# A nanobody against a Tdi1 domain protein

The target is a T6SS immunity protein Tdi1 C-terminal domain-containing protein from Micromonosporaceae.

Target sequence: MELTKTFTEEQYAAALASWSWLDLHGKTPRFTSLFGDVFLEAEDGTWWQLNTFEGELFQEWPDTATLAAVLNTEDGQDQFLLGGLAMAAFHRRRLRLGGDDIYAWAPPPIVTDSFSVDEIAVFGFVAVVSTAGQFHQQIRAGAWDHGHRDGSGPVDGEAGPYGV

Starting nanobody, numbered sequentially along the chain: QVQLQESGGGLVQAGGSLRLSCATSTHTLRNYFMAWFRQAPGKEREFVAVLLGYYGRTDYANSVKNRFTISRDNAKNTVYLQMNSLKPEDTAVYYCAAVAYSGDSTSPESYNNWGQGTQVTVSS

Here is the predicted structure of the unmutated complex.
Amino acid sequence: MELTKTFTEEQYAAALASWSWLDLHGKTPRFTSLFGDVFLEAEDGTWWQLNTFEGELFQEWPDTATLAAVLNTEDGQDQFLLGGLAMAAFHRRRLRLGGDDIYAWAPPPIVTDSFSVDEIAVFGFVAVVSTAGQFHQQIRAGAWDHGHRDGSGPVDGEAGPYGV
Amino acid sequence: QVQLQESGGGLVQAGGSLRLSCATSTHTLRNYFMAWFRQAPGKEREFVAVLLGYYGRTDYANSVKNRFTISRDNAKNTVYLQMNSLKPEDTAVYYCAAVAYSGDSTSPESYNNWGQGTQVTVSS
């Protein structure tokens, strides 16, 4: 099973516009997990991950060879691509992705504290990732307490992930 | 595989405090559920606390809320369980556990990396 997708330059520009509060300058999106995490190559050859669940941008690998060595392992696929969840969505839930689609949770795991296979569904890449950027920006501004969660958040009660 | 090593267990009087440590072999805790479970004699392993890896998000079993705090030190790749206001009912072997994000973060069946456990005994 292929655990990554690519989207058009226009789709990446639209999806990442809401993430401008992170330093994306000089970083080119190259591929995406089936769950909407974006992997970017910087001008200096370093590799970065936009983790759309956590709302953070991480420098992960110093070069492409290291990235490939990690992502060719089952542990690396599970950690960075959610490989086990992708396999369950495809085989157990029989969820199929169209060209513009990703897997996502509705409501998102930051609200529910859960990565349940039963709550995975199919949504548009641009809508989910764009809305996630707005949501995580609000969290960083202190709109939501990160300590103990009561199941509420800025987008509670809306259809789809992050209200999309 | 993530290797996990617990320390800090021991004997303490009721009302006392202990801090458990879980040293990890990974250089980053991102995309892992890191959790504490406990097992009293003759009982099943039960959820205590989980660290979800972003914005300091945590969750707790109802029996330990407001008494226990899970935290991490990213520089040391170490997860802690601060246990305050300890009760005899908290007596158990405490286990550190880890899994890449999958399934139910509070179910022991979801975890595929476990430490050896550390004994906590609370005397009345």

All structures and binding changes here come from prediction, and none was measured at the bench.

## CDR2 and the flanking loops

The first variant is R30K/Y54A/Y55F. In CDR1, Arg30 contacts target Phe58, Glu60 and Gln79. In CDR2, Tyr54 rests on target Glu54 and Ile110, while Tyr55 hydrogen-bonds to the target's Glu54 backbone and His136. The variant ranks worse than the starting design, which remains the reference. It has no reliable placement, perhaps because a ring and a hydroxyl disappear together.

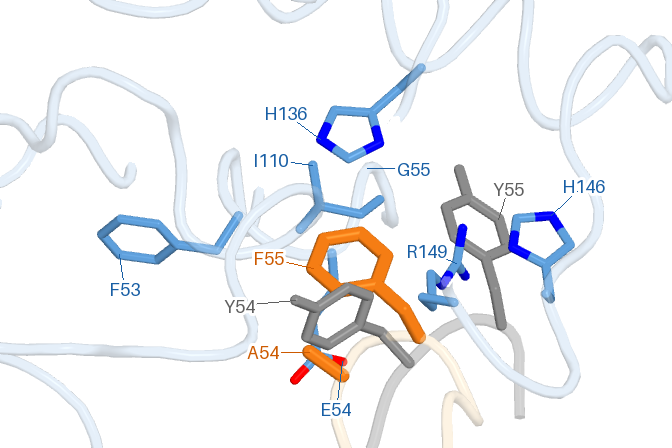
Y55F and Y54A overlaid on the earlier pose near target Glu54, Ile110 and His136, with old side chains gray, new ones orange and target residues blue. Dashes in these pictures mark polar contacts in a single prediction; the text goes by what most predictions agree on, which may be fewer bonds.

L52G/R57I/G103V replaces Leu52 and Arg57, which both touch target Asp113, the arginine through a salt bridge. It also replaces CDR3's Gly103, backbone-bonded to target Phe115. The result is a predicted loss. The model cannot settle on a complex, so the cause stays open.

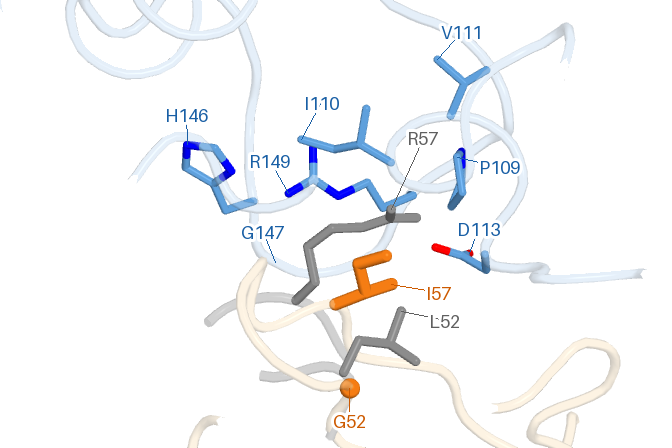
R57I and L52G overlaid on the earlier pose near target Ile110 and Asp113.

T26N/Y55H changes Thr26, which has no lasting contact, and Tyr55, whose ring lies against target Ile110, Ile139 and His146. The ranking is about level, so the reference stays. In a shifted pose, His55 keeps the bond to the target's Glu54 backbone and touches Glu56, suggesting that tyrosine is dispensable here.

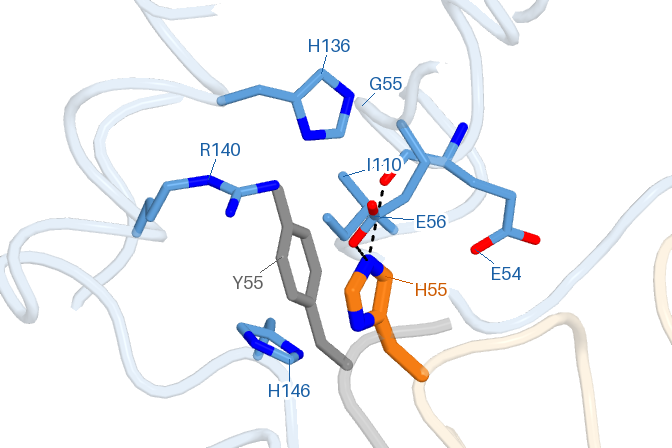
Y55H beside target Glu54, Glu56 and His146.

L52R/Y55H pairs the same histidine with a replacement of Leu52, which leans on target Asp113. This ranks better and becomes the reference. Arg52 only grazes Asp113, but the pose shifts: binder Tyr54 leaves target Ile110 for Glu56 and Phe58, and binder Ser102 bonds to the target's Phe115 backbone. Added positive charge may suit this acidic surface, though the repositioning could matter as much.

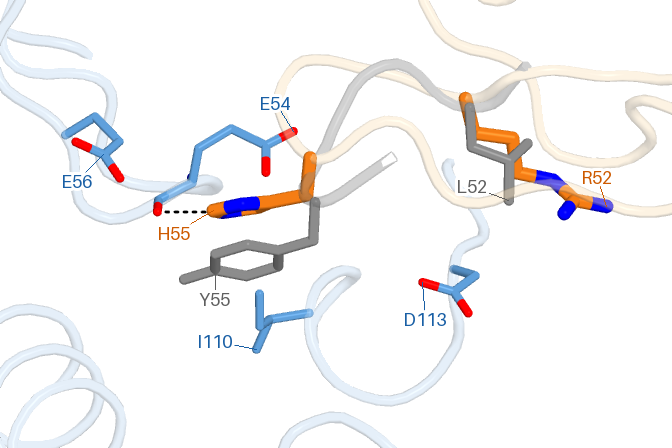
Y55H and L52R near target Glu54 and Asp113, with the old binder laid onto the new pose.

## CDR1 and the target's acidic and aromatic residues

Y32V/H55N replaces Tyr32, which hydrogen-bonds to target Asp75 and touches Gln79, and His55, which sits on target Glu54. Predicted binding is essentially unchanged, and the reference holds. Val32 still meets Gln79, and Asn55 bonds to target Asp113. New backbone bonds from binder Val2 and His27 may offset the contacts lost.

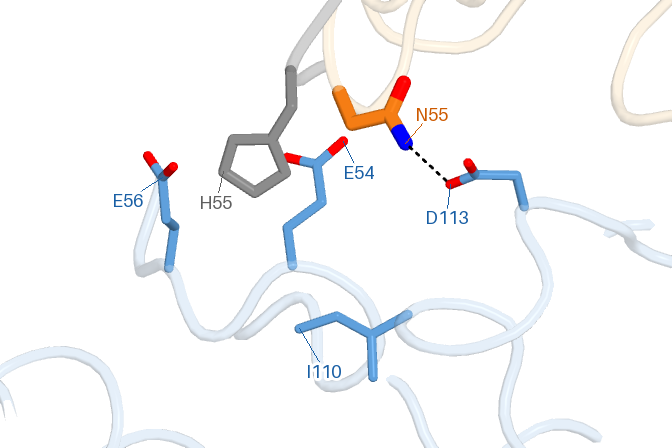
H55N among target Glu54, Glu56 and Asp113.

In R30Y/N31Y, tyrosines replace Arg30, which lies on target Phe58 and pairs with Glu60, and Asn31, which touches target Gln79. The variant ranks worse. The nanobody docks differently, with Tyr30 on target Asp78 and Gln79 and Tyr31 on Leu82, Leu85 and Phe115. The rings may be too bulky for the previous arrangement.

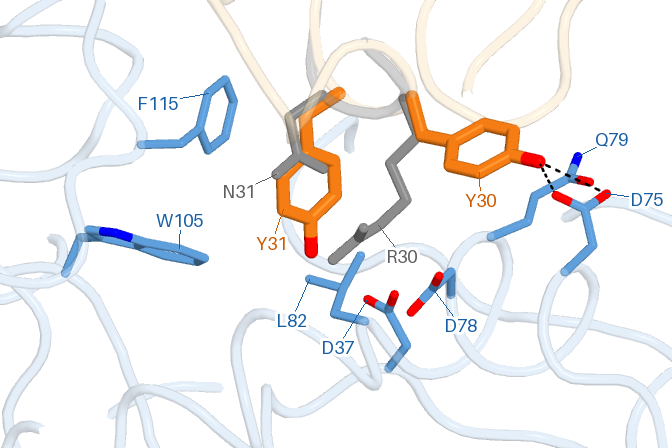
N31Y and R30Y near target Asp78, Gln79, Leu82 and Phe115, with the old binder laid onto the new pose.

Next comes G53R/R57N/G103A. Gly53 skims target Glu54, Arg57 forms a salt bridge with target Asp113, and Gly103 bonds through its backbone to target Ser114. The ranking hardly moves, and the reference is kept. Asn57 nearly loses touch with Asp113, while Arg53 reaches target Phe115 and Ala103 meets Ser116, possibly in compensation.

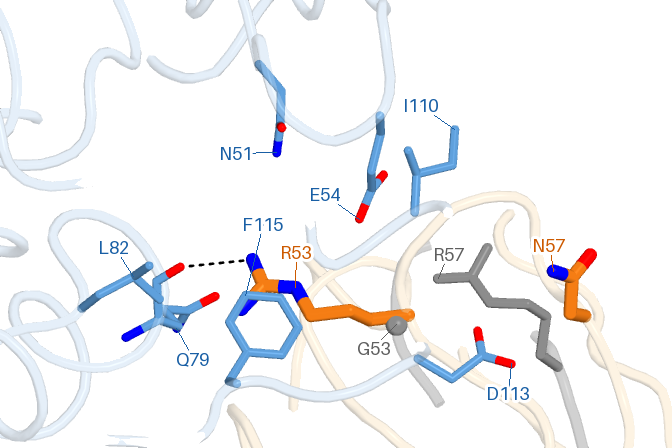
R57N and G53R near target Glu54, Asp113 and Phe115.

R30V/Y32W replaces Arg30, the partner of target Phe58 and Glu60, and Tyr32, the partner of target Asp75 and Gln79. A large predicted loss follows, with no dependable pose. Valine cannot form the salt bridge and tryptophan may crowd its site, but these effects cannot be separated.

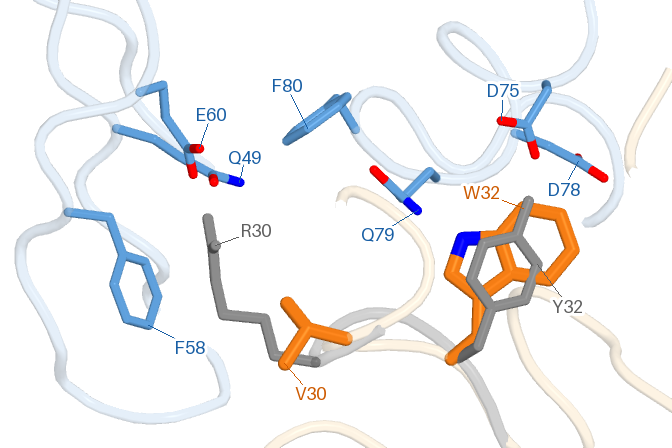
Y32W and R30V overlaid on the earlier pose near target Phe58, Glu60, Asp75 and Gln79.

R30Q/F33Y/Y101R changes Arg30 again, along with Phe33 and CDR3's Tyr101. Both rings rest on target Phe115, and Tyr101 also covers Leu82. This ranks far worse, and its placement is uncertain. Adding a hydroxyl and a charge at a hydrophobic patch is a plausible cause, as is losing the Arg30 salt bridge.

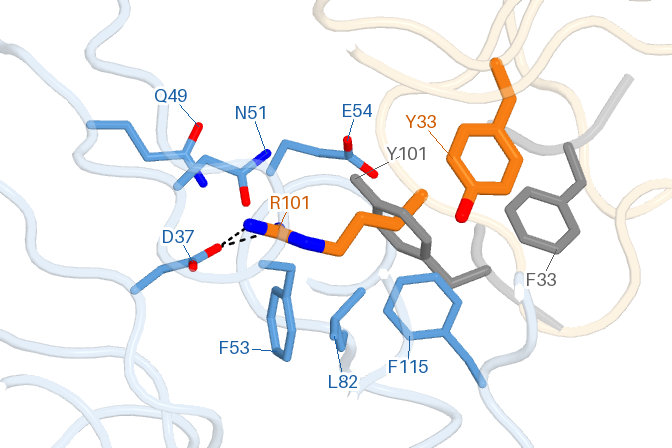
Y101R and F33Y near target Phe53, Leu82 and Phe115.

## Around target Glu54, Asp113 and Phe115

R57Y/G103N replaces Arg57, which contacts target Asp113 and His146, and Gly103, backbone-bonded to target Ser114. The predicted loss is large, and no trustworthy complex emerges. Since Asn57 and Ala103 are tolerated alongside Arg53, added bulk may matter beyond the missing salt bridge.

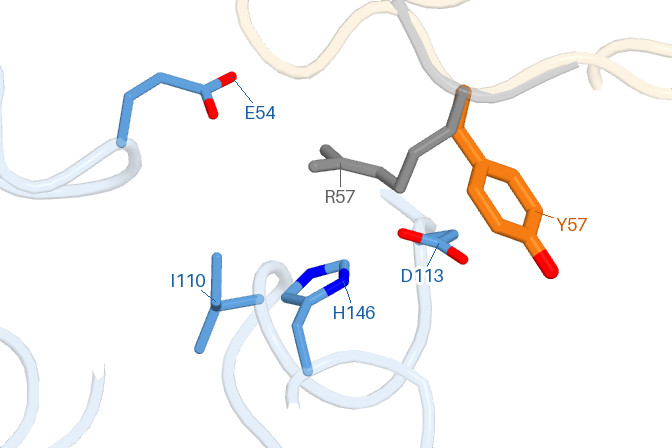
R57Y overlaid on the earlier pose near target Asp113 and His146.

R30K/Y54S alters Arg30, paired with target Glu60, and Tyr54, now spread over target Glu54, Glu56 and Phe58. It ranks far worse, without a credible pose. Lysine preserves the charge, whereas serine cannot cover the ring's surface, which makes Y54S the likelier cause, though an unproven one.

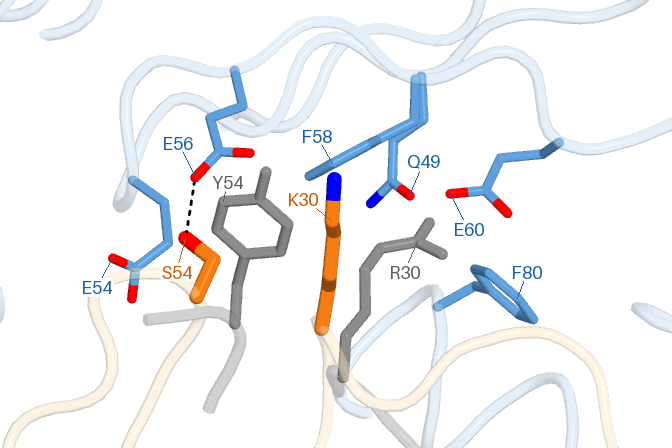
Y54S and R30K near target Glu54, Glu56, Phe58 and Glu60.

R52K/H55K puts lysines in place of Arg52, at the edge of target Asp113, and His55, on target Glu54. The pair brings a predicted gain and becomes the reference. Lys52 forms a salt bridge with Asp113, while Lys55 keeps the Glu54 backbone bond and pairs with target Glu56. Flexible cations seem well matched to these carboxylates. CDR1 also gains hydrogen bonds to target Gln49, Asp75 and Gln79.

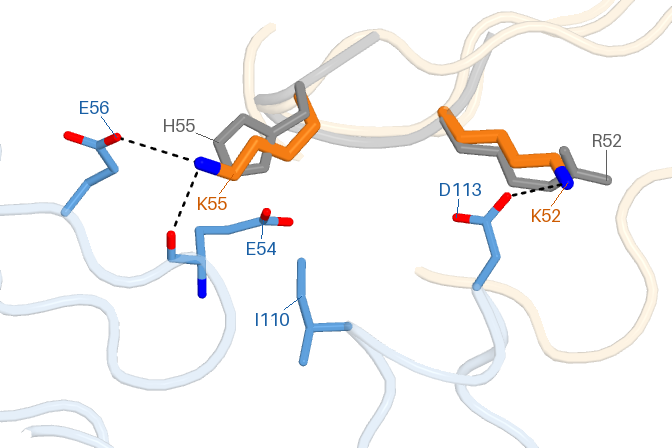
H55K and R52K beside target Glu54, Glu56 and Asp113.

F33P/S102T changes residues that both meet target Phe115, Phe33 through its ring and Ser102 through its backbone. The variant ranks far worse. The model finds no firm placement, perhaps because proline removes the aromatic contact and distorts the end of CDR1.

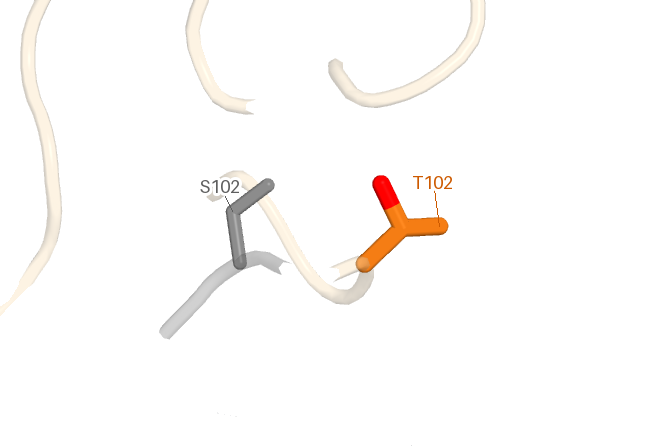
S102T overlaid on the earlier pose, with no target residue near enough to draw.

Y54R/R57I replaces Tyr54, which covers target Glu54, Glu56 and Phe58 and hydrogen-bonds to Glu56, and Arg57, now only brushing target Asp113. The outcome is a predicted loss. Arg54 gains a salt bridge with target Glu60, and Ile57 stays marginal. A charge pair apparently does not make up for the ring's broad contact.

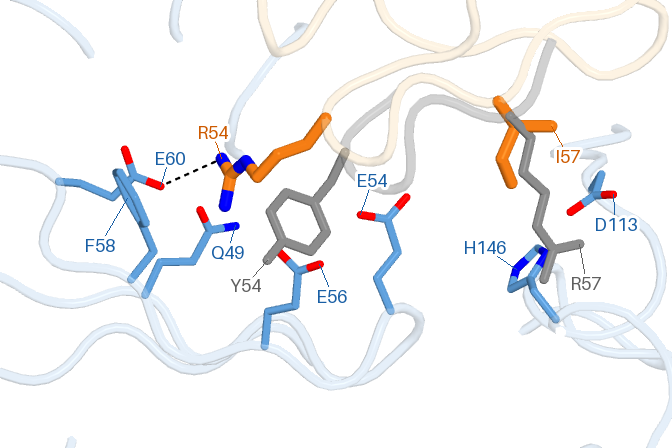
Y54R and R57I near target Glu56, Phe58, Glu60 and Asp113.

## The target's Asp75–Phe80 helix and nearby strands

In T26N/T28S/A100G, the old Thr26 hydrogen-bonds to target Asp75 and Gln79, Thr28 grazes Gln79 and Phe80, and Ala100 touches Asp78. The variant ranks better and is carried forward as the reference. Asn26 keeps a bond to Gln79, Ser28 bonds to target Glu60 and, through its backbone, to Gln79, and the Gly100 backbone bonds to Asp78. Binder Tyr54 also bonds to Glu60, while Arg30 loses its salt bridge there. Smaller side chains may let the loops approach the helix, though no single replacement is isolated.

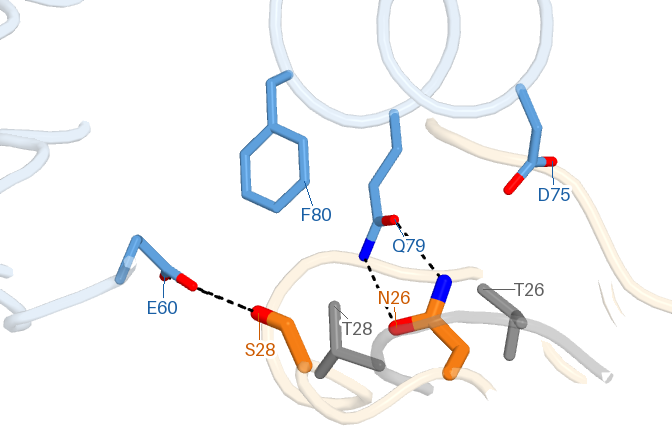
T28S and T26N beside target Glu60, Asp75, Gln79 and Phe80.

S28A/Y54G replaces Ser28 and Tyr54, both hydrogen-bonded to target Glu60, with the tyrosine also spanning target Asn51, Glu54, Glu56 and Phe58. The model predicts a large loss. Ala28 retains just the backbone bond to target Gln79, and Gly54 scarcely reaches the surface. Renewed salt bridges from binder Arg30 and Lys52 seem unable to replace the lost hydroxyls and ring.

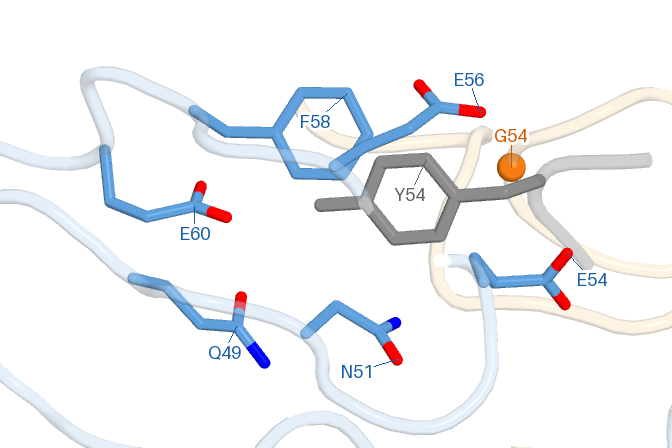
Y54G facing target Asn51, Glu54, Glu56, Phe58 and Glu60.

Y54V/G100R changes the same tyrosine and Gly100, whose backbone bonds to target Asp78. This ranks far worse. Val54 touches target Glu54 and Glu56 but misses Phe58 and Glu60. Arg100 engages target Gln79, while binder Asn26 and Ser28 lose their hydrogen bonds. Valine is probably too short, and arginine may push CDR1 aside.

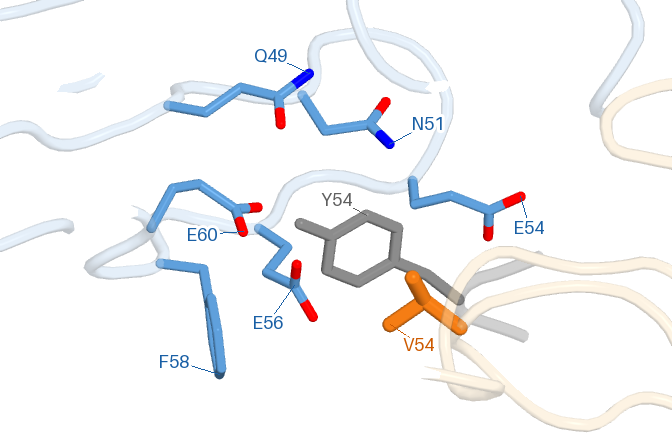
Y54V facing target Glu54, Glu56, Phe58 and Glu60.

Y32N/F33Q replaces Tyr32, on target Asp75 and Gln79, and Phe33, on target Phe115. A large predicted loss results, and the pose is unresolved. Because valine is tolerated at position 32 in an earlier variant, suspicion falls more on Phe33, although both positions may need nonpolar surface.

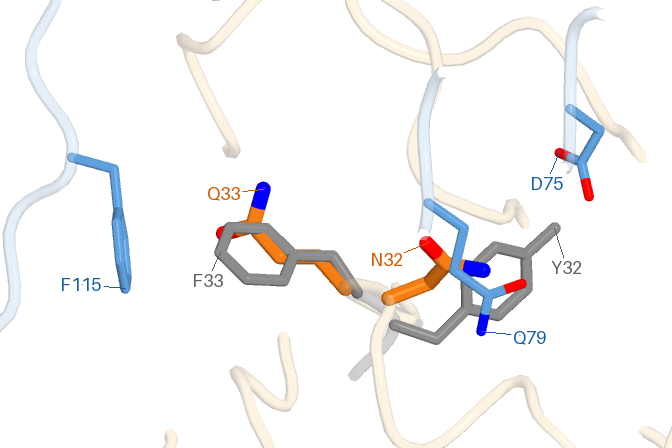
Y32N and F33Q overlaid on the earlier pose near target Asp75, Gln79 and Phe115.

## What this target wants from a binder

The best design carries T26N/T28S/L52K/Y55K/A100G. It ranks far better than the start, and its interface is predicted with confidence.

Final sequence: QVQLQESGGGLVQAGGSLRLSCATSNHSLRNYFMAWFRQAPGKEREFVAVLKGYKGRTDYANSVKNRFTISRDNAKNTVYLQMNSLKPEDTAVYYCAAVGYSGDSTSPESYNNWGQGTQVTVSS

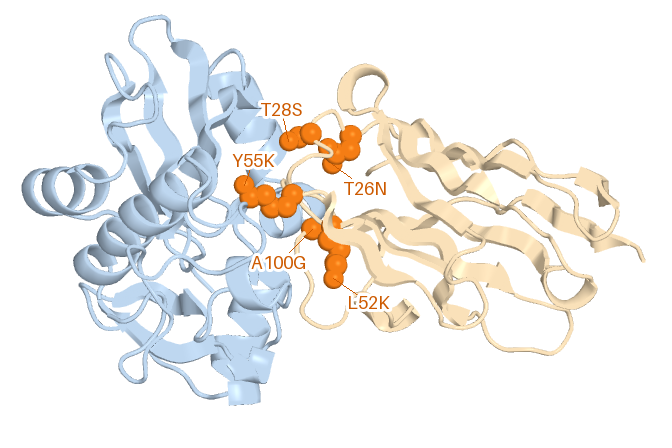
The final complex, with the target pale blue, the binder pale orange and side chains that differ from the start as orange spheres.

The predictions favor aromatic anchors: binder Tyr54 across target Asn51, Glu54, Glu56 and Phe58, with its hydroxyl on Glu60, and binder Phe33 and Tyr101 against target Phe115. They also favor keeping binder Arg30 on target Phe58. Every variant replacing one of these ranks worse, though always with other changes present.

Around target Glu54, Glu56 and Asp113, the predictions favor flexible positive side chains, with binder Lys55 and Arg57 making the final salt bridges. Lys52 arrives with a predicted gain but keeps no steady contact in the final model.

Along the target's Asp75–Phe80 helix and neighboring Gln49 and Glu60, the model prefers compact hydrogen-bonding residues, namely binder Asn26, Ser28, Asn31 and Gly100, alongside Tyr32 on target Asp75 and Gln79. The predictions argue against adding bulk beside this helix, shrinking the aromatic anchors, or trading a ring for a salt bridge.